Editing a minibinder against a reverse transcriptase zinc-binding domain

A tryptophan sat on a helix of the target, with a tyrosine and a histidine on the preceding turns. The target was a reverse transcriptase zinc-binding domain-containing protein from Coluteocarpeae, and an 89-residue minibinder lay against this site through its first and fifth helices. All structures were predicted, and each effect came from comparing modelled interfaces, with nothing measured.

Target: MRGRLATRDRLLSWGLNVPVNCLLCNAIPESANHLLTECVFSSEIWSRLFHHQIFTLPTLIDEIVLWCYSISGNSKLNTISMLLVHATVYFLWKERNARLHSSVAKTTDAIIKEIHLLIRAKLFGLDRSLLNQTRLATSSSSSSALSQQDSFLSNWFAYFQV

Starting binder: MELMVKFILKEFFGVPDKDIDKVLEEVKKNSGIVKEIVEEKDKEKKEEIYEKIENPEFKELLEGIAKKNDLGEKGPFYILQFVYMFLRN

Structure prediction before any mutation:
Amino acid sequence: MRGRLATRDRLLSWGLNVPVNCLLCNAIPESANHLLTECVFSSEIWSRLFHHQIFTLPTLIDEIVLWCYSISGNSKLNTISMLLVHATVYFLWKERNARLHSSVAKTTDAIIKEIHLLIRAKLFGLDRSLLNQTRLATSSSSSSALSQQDSFLSNWFAYFQV
Amino acid sequence: MELMVKFILKEFFGVPDKDIDKVLEEVKKNSGIVKEIVEEKDKEKKEEIYEKIENPEFKELLEGIAKKNDLGEKGPFYILQFVYMFLRN
């Protein structure tokens, strides 16, 4: 019944002897770690977003959050990964709450597309900001030589595009 | 986890920096009430428990965040559950 999971803290928190199943997979009692990483629904999203062979995702949400800040020496890749991890947590939480109060449920494909669109928009803004800094620096020759190949969007397409 | 909560509040909920710490502080101050809200399944009972939160500025802040993010009338409860879930861990 409880495995101590479902009502232990939050859990003991449900006050009922009936487990509340994860709304994303409807098979396993909800916990933070299950909802965000262990669930077959969530796990598919993580593996598809971080499909590139250079990524080795940890299995616990706390570990994933810490991991994303230090994946590589490429600061743009680390920034993209950090944004992507946090966006994924946000969208999984948002979908879970939408299902709590609606019969309409998004597929993993739909959620991945929404995450991609949001992240690409943020990266476009970051690249635009980087370009503006280059212009203001007036030492244009060295900056302009690097900007196109070493952009947030170019790193996105290299490591995250499906 | 607290840093993740702050980042998501700022970047995806659009909460101004000045209000992020207030949200976290008020959830901590009202942790018992927030726990009851999160655990309650009946909407009407959730609303009754929510009214036990004494700080009207905090309620206005939650409602503003919910409106900005098009979360509907249950939006304050979703925000509380998000913060509570990750601050505990």
């Amino acid at each position: 019944m409880r495995g101590r999971l479902a009502t232990r803290d939050r859990l003991l928190s449900w006050g009922l002897n009936v487990p509340v199943n994860c709304l994303l997979c409807n098979a396993i009692p909800e916990s933070a770690n299950h909802l965000l990483t262990e669930c077959v629904f969530s796990s598919e999203i993580w593996s598809r977003l971080f499909h590139h062979q250079i990524f080795t995702l940890p299995t616990l949400i706390d570990e994933i959050v810490l991991w994303c800040y230090s994946i590589s020496g490429n600061s743009k890749l680390n920034t993209i990964s950090m944004l992507l991890v946090h966006a994924t947590v946000y969208f999984l939480w948002k979908e879970r709450n939408a299902r709590l109060h609606s019969s309409v449920a998004k597929t993993t494909d739909a959620i991945i597309k929404e995450i991609h669109l949001l992240i690409r928009a943020k990266l476009f803004g970051l690249d635009r900001s980087l370009l503006n800094q280059t212009r203001l620096a007036t030492s244009s020759s060295s900056s302009s030589a690097l900007s196109q190949q070493d952009s947030f969007l170019s790193n996105w397409f290299a490591y995250f595009q499906v | 986890m607290e840093l993740m909560v702050k980042f998501i509040l700022k970047e995806f909920f659009g909460v101004p920096d000045k209000d992020i710490d207030k949200v976290l502080e008020e959830v901590k101050k009202n942790s018992g009430i927030v726990k009851e809200i999160v655990e309650e399944k009946d909407k009407e009972k959730k609303e009754e428990i929510y009214e036990k939160i004494e700080n009207p500025e905090f309620k206005e802040l939650l409602e503003g965040i919910a409106k900005k993010n098009d979360l509907g009338e249950k939006g304050p409860f979703y925000i509380l559950q998000f913060v509570y879930m990750f601050l505990r861990n």

Each variant was built on the best design so far, called the parent. Edited positions are the binder's, and the residues they touch are the target's.

The first variant combined I8→L and R88→K. I8 had packed against H86, V89 and Y90, while R88 had no steady contact. The variant's predicted affinity decreased sharply. No reliable pose emerged, so neither the cause nor the edit responsible could be identified.

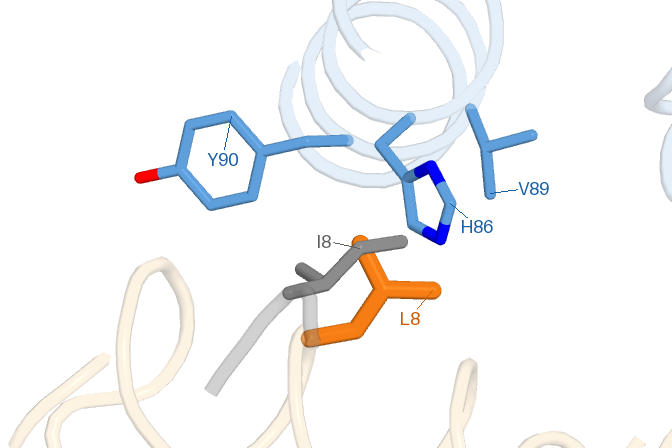
I8→L beside target H86, V89 and Y90, with the old side chain gray, the new one orange and target residues blue. Throughout, dashed lines are the polar contacts of just the one model drawn; the description keeps to bonds found in a majority of the models.

K35→E reversed a charge on the second helix, where the lysine had no lasting contact. Under this edit, modelled affinity hardly moved. The glutamate also stayed clear of the target, and the parent was kept.

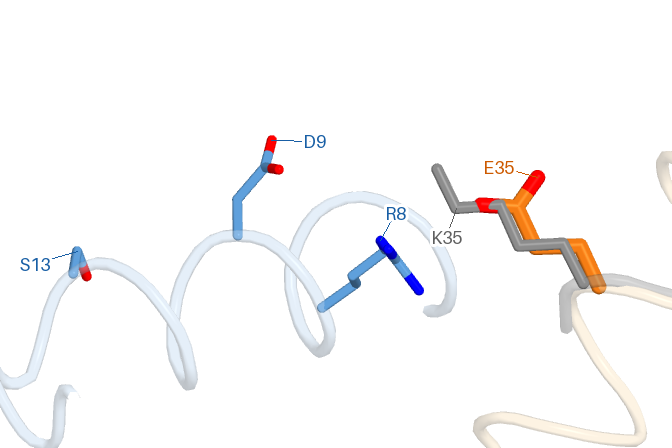
K35→E with target R8, D9 and S13.

F7→S removed a ring that lay against M82, L83 and H86. Computationally, this binder bound favorably compared with the parent, and replaced it. The serine touched H86 and hydrogen-bonded to it, and binder L71 reached target W93. A small hydroxyl side chain probably suited the polar histidine ring better than a bulky hydrocarbon did.

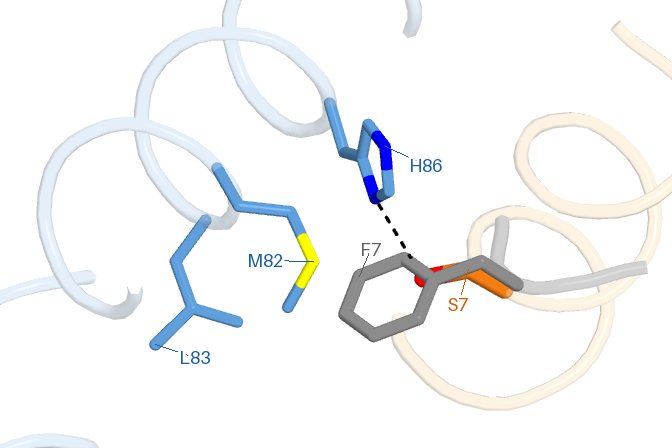
F7→S with target M82, L83 and H86.

F13→M came with a return of K35→E. F13 had touched Y90 and W93, and K35 still had no partner. Predicted affinity increased, and both edits were carried forward. The pose shifted, leaving M13 against Y90 and E35 free. Since K35→E had been neutral on an earlier parent, the methionine was the likelier cause, perhaps because a flexible chain settled more easily against the tyrosine.

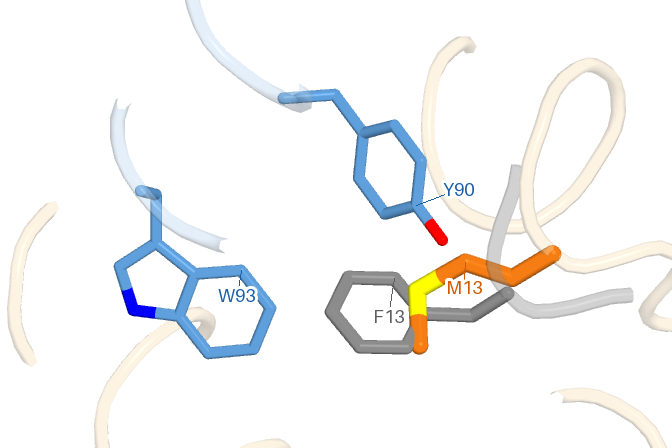
F13→M with target Y90 and W93.

Y78→H, I79→M, Q81→M and F82→I remodelled the fifth helix. Y78 had rested on W93, N97 and L100, and F82 on W93. I79 had grazed W93, as had Q81, which also brushed R96 and N97. Modelled affinity moved steeply downward. In a shifted pose, H78 touched N97 and H101, M79 made no steady contact, and M81 and I82 met W93. Losing the large aromatic rings beside the tryptophan may have hurt, but no edit was isolated.

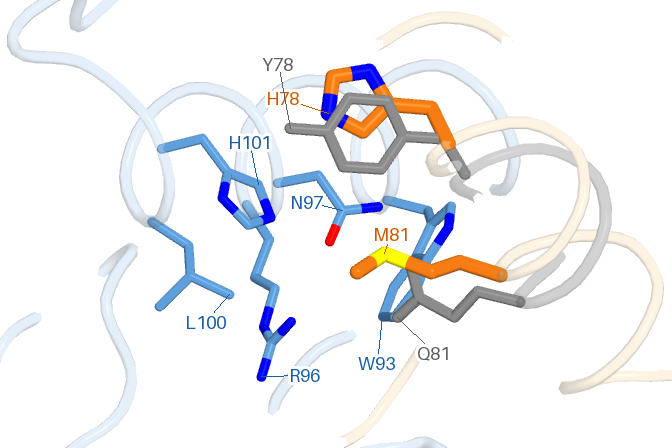
Y78→H and Q81→M with target W93, R96, N97, L100 and H101.

K74→Y and Y78→D were tried together. K74 had no regular partner, and Y78 lay on W93, N97 and L100. The variant was predicted to bind more tightly and became the parent. Y74 packed against H101, while D78 touched W93, N97 and H101 and hydrogen-bonded to the histidine. An aromatic ring and a short hydrogen-bond acceptor plausibly complemented each other around H101, so the credit belonged to the pair.

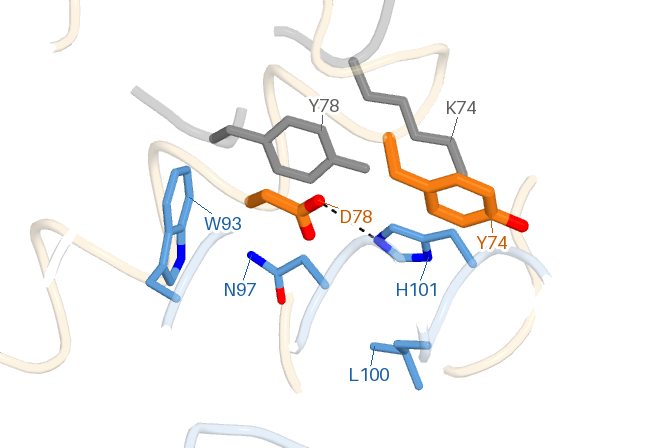
Y78→D and K74→Y with target W93, N97, L100 and H101.

The next variant carried S7→T, I8→V, F12→M and R88→S. S7 had bonded to H86, I8 had touched H86, V89 and Y90, and R88 had rested on target L11. F12 had lain among H86, A87, Y90, L118, I119 and K122, with a backbone hydrogen bond to Y90. Computed affinity increased, and all four edits were kept.

The pose shifted. T7 touched H86 and hydrogen-bonded to target Y69, V8 kept the isoleucine's partners, M12 contacted L83, H86, A87, Y90 and K122, and S88 was free. Binder N69 gained a hydrogen bond to Y90, binder L71 met W93, and binder F86 traded V89 for A32. Slimmer side chains at 8 and 12 may have let the helix reseat, though the contributions could not be separated.

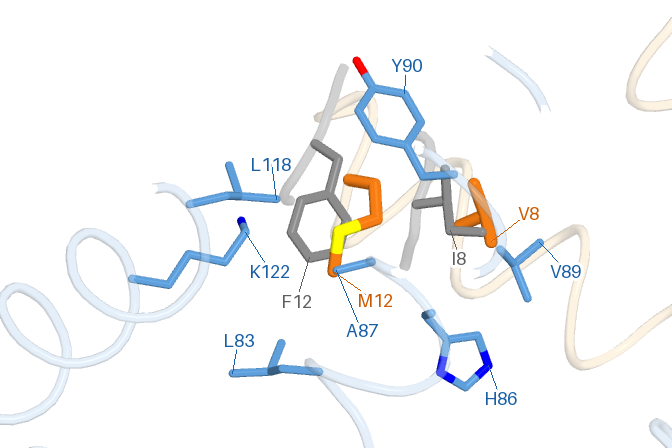
F12→M and I8→V with target L83, H86, A87, V89, Y90, L118 and K122.

D78→P replaced the aspartate that touched W93 and N97 and bonded to H101. Under this edit, predicted affinity moved downward. Proline kept only W93, and binder L71 lost K94, although hydrogen bonds formed from binder N69 to K94 and from binder Q81 to N97. Proline cannot bond to the histidine through its side chain, and it may also have strained the helix.

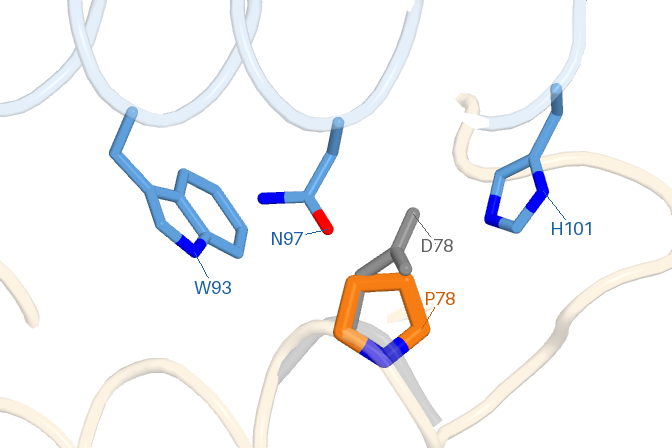
D78→P with target W93, N97 and H101.

E39→K changed a second-helix residue that only brushed N17. Computationally, the binder bound comparably to the parent, which stayed. The lysine grazed L16 instead, suggesting that charge mattered little at this edge.

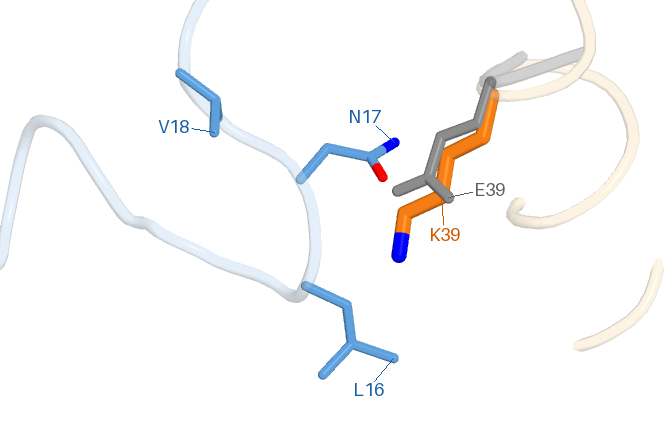
E39→K with target L16, N17 and V18.

M4→N was paired with N55→S. M4 had nestled among L36, V65 and V89, and N55 sat in a loop without a steady contact. The variant's expected affinity decreased. N4 exchanged that packing for a backbone hydrogen bond to H86, and S55 stayed free. As the pose shifted, binder E2 and L3 found new partners, but binder M12 lost K122 and binder F86 lost A32 and L36. A short amide was probably a poor match for the nonpolar patch, though it was not tested alone.

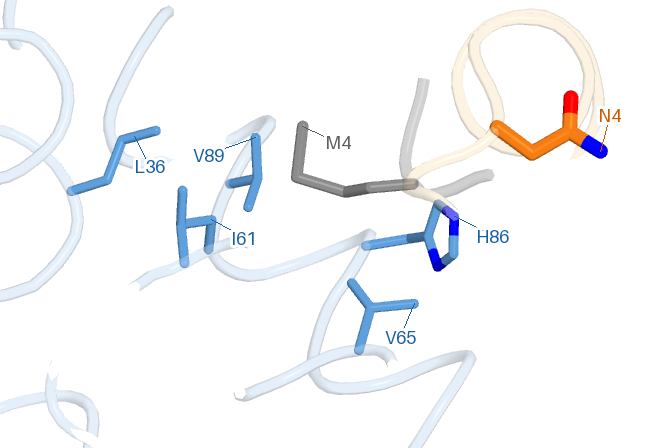
M4→N with target L36, I61, V65, H86 and V89.

T7→Y and D78→Y put tyrosines where the threonine had bonded to Y69 and touched H86, and where the aspartate had met W93, N97 and H101. Modelled affinity fell a long way. Y7 spread over M82, L83 and H86 without the bond to Y69, while Y78 added L100 and still bonded to H101. Binder E11 lost L83, and binder Q81 lost its hydrogen bond to W93. Bulk at either position may have disturbed these neighbors.

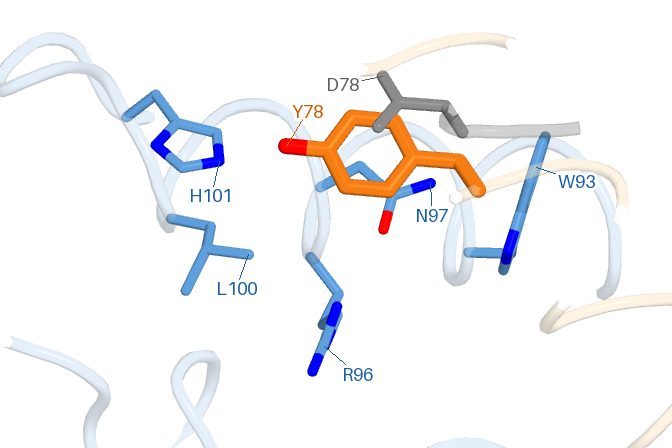
D78→Y with target W93, R96, N97, L100 and H101.

L3→K and Q81→H altered a leucine resting on Y69 and a glutamine hydrogen-bonded to W93. The variant was predicted to bind about as well as the parent and was not adopted. K3 still lay on Y69, presumably through its hydrocarbon stem, and H81 kept the bond while also touching R96. Each replacement seemed able to do its predecessor's job.

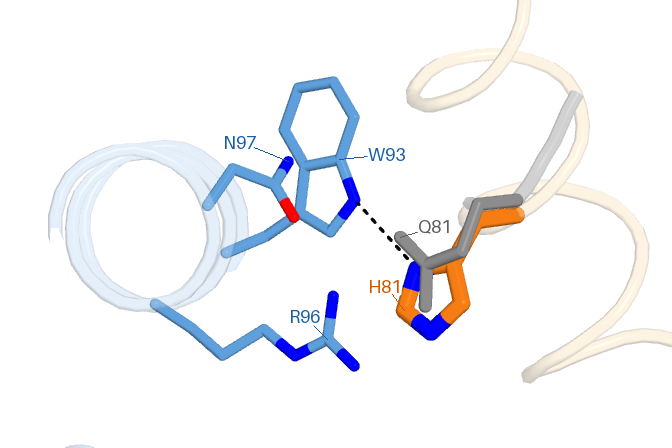
Q81→H with target W93, R96 and N97.

M4→F and Y74→S enlarged the residue against L36, V65 and V89 and shrank the one against H101. Predicted affinity decreased. F4 left L36 and touched V65, Y69, V85, H86 and V89, and S74 still reached H101. The pose moved, and despite gains elsewhere, binder E11 and M12 both lost L83, and M12 also lost K122. The rigid ring may have displaced the first helix, or the serine may have covered the histidine too thinly.

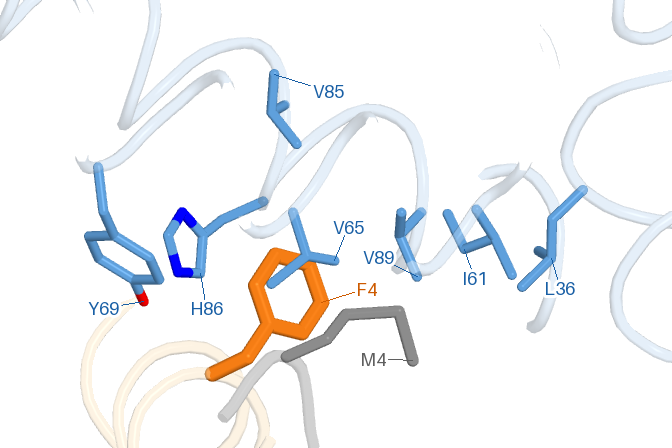
M4→F with target L36, I61, V65, Y69, V85, H86 and V89.

E11→K, L71→T, Q81→W and F86→V were made together. E11 had touched L83, with a backbone hydrogen bond to K122. L71 had lain on W93 and K94, Q81 had bonded to W93, and F86 had covered A32 and L36. Under these edits, computed affinity moved downward.

In the shifted pose, W81 packed against E30, L35, W93 and R96 and bonded to E30, and binder E73 formed a salt bridge with K94. However, K11 and V86 only skimmed the target, T71 came away, binder M12 lost L83 and K122, and binder Y74 left H101 for W93. The scattered losses apparently outweighed the gains.

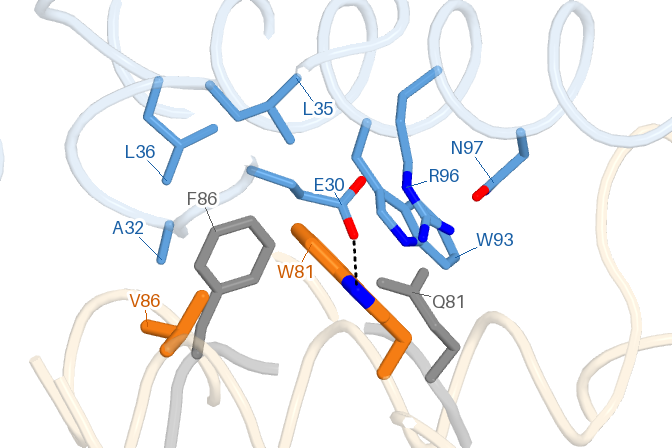
Q81→W and F86→V with target E30, A32, L35, L36, W93, R96 and N97.

E11→N shortened and neutralized the residue that touched L83 and made a backbone bond to K122. Computationally, this binder bound unfavorably compared with the parent. The bond survived, but the pose shifted and N11 missed L83. Binder M12 traded L83 for L118, binder L71 lost K94, and binder F86 lost A32. Glutamate's reach, or its negative charge near the target lysine, may have helped position the helix.

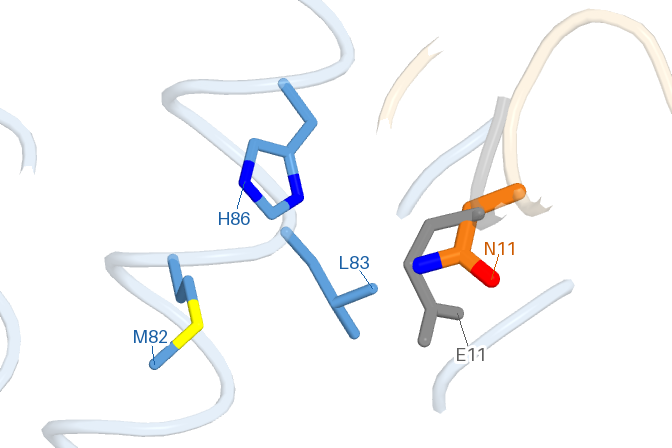
E11→N with target M82, L83 and H86.

M12→K put a charge where methionine had packed among L83, H86, A87, Y90 and K122. The variant's predicted affinity decreased greatly. Lysine retained only Y90, the pose shifted, binder V8 lost H86, and binder E11 lost both L83 and K122. A positive charge was probably costly in a largely nonpolar pocket bordered by another lysine.

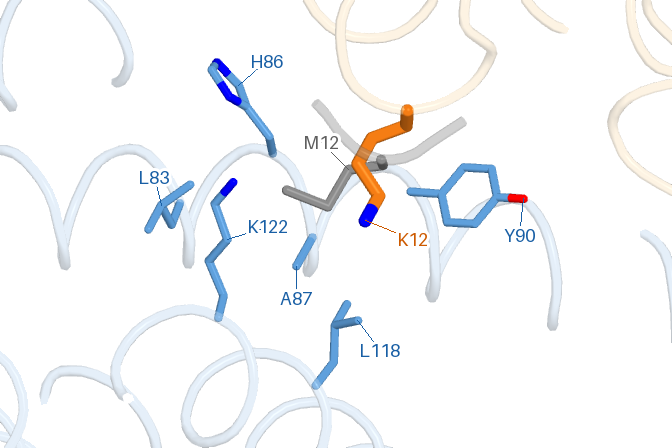
M12→K with target L83, H86, A87, Y90, L118 and K122.

T7→I and D78→E replaced the residues hydrogen-bonded to Y69 and H101, respectively. Modelled affinity moved downward. In a shifted pose, I7 touched M82 and H86 but had no hydroxyl to offer Y69. E78 kept W93, N97 and the bond to H101, though it no longer packed on that ring. Either the missing hydroxyl or the longer acid could have been responsible.

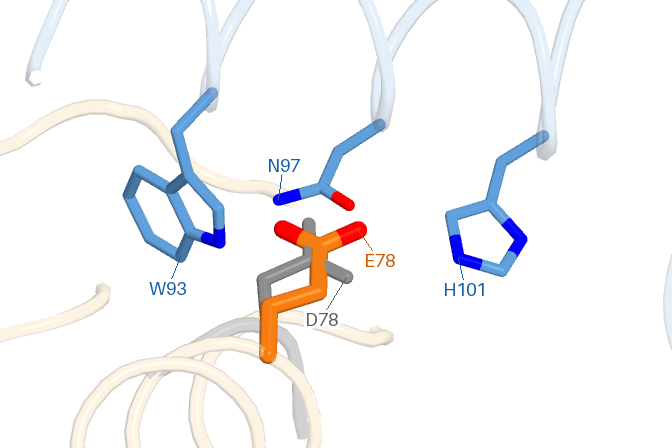
D78→E with target W93, N97 and H101.

The best design overall came from the variant that added S7→T, I8→V, F12→M and R88→S. It differed from the start by F7→T, I8→V, F12→M, F13→M, K35→E, K74→Y, Y78→D and R88→S. It was predicted to bind far better, with a confidently modelled interface.

Final binder: MELMVKTVLKEMMGVPDKDIDKVLEEVKKNSGIVEEIVEEKDKEKKEEIYEKIENPEFKELLEGIAKKNDLGEYGPFDILQFVYMFLSN

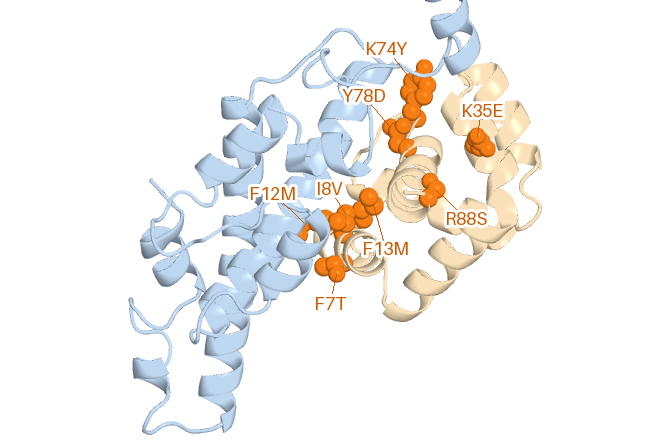
The final complex, with the target pale blue, the binder pale orange and side chains that differ from the start as orange spheres.

On the binder's first helix, the predictions favored flexible nonpolar side chains: methionine at 4 against target L36, V65 and V89, at 12 between target L83 and Y90, and at 13 beside target Y90 and W93. They also favored a small hydroxyl residue at 7 near target H86 and Y69, and glutamate at 11 near target K122. Valine at 8 fitted, though it was never tested alone.

At the other end of the site, the favored binder met target H101 with tyrosine at 74 and aspartate at 78. It surrounded target W93 with leucine at 71, phenylalanine at 82 and a hydrogen-bonding residue at 81, and its phenylalanine at 86 covered target A32 and L36. Charge at binder positions 35 and 39 mattered little.

The predictions argued most directly against lysine at 12, proline at 78 and asparagine at 11. Less certainly, they disfavored bulky residues at 7, a longer replacement for the aspartate at 78, and a polar or aromatic residue at 4. New contacts often failed to pay off when established ones were lost.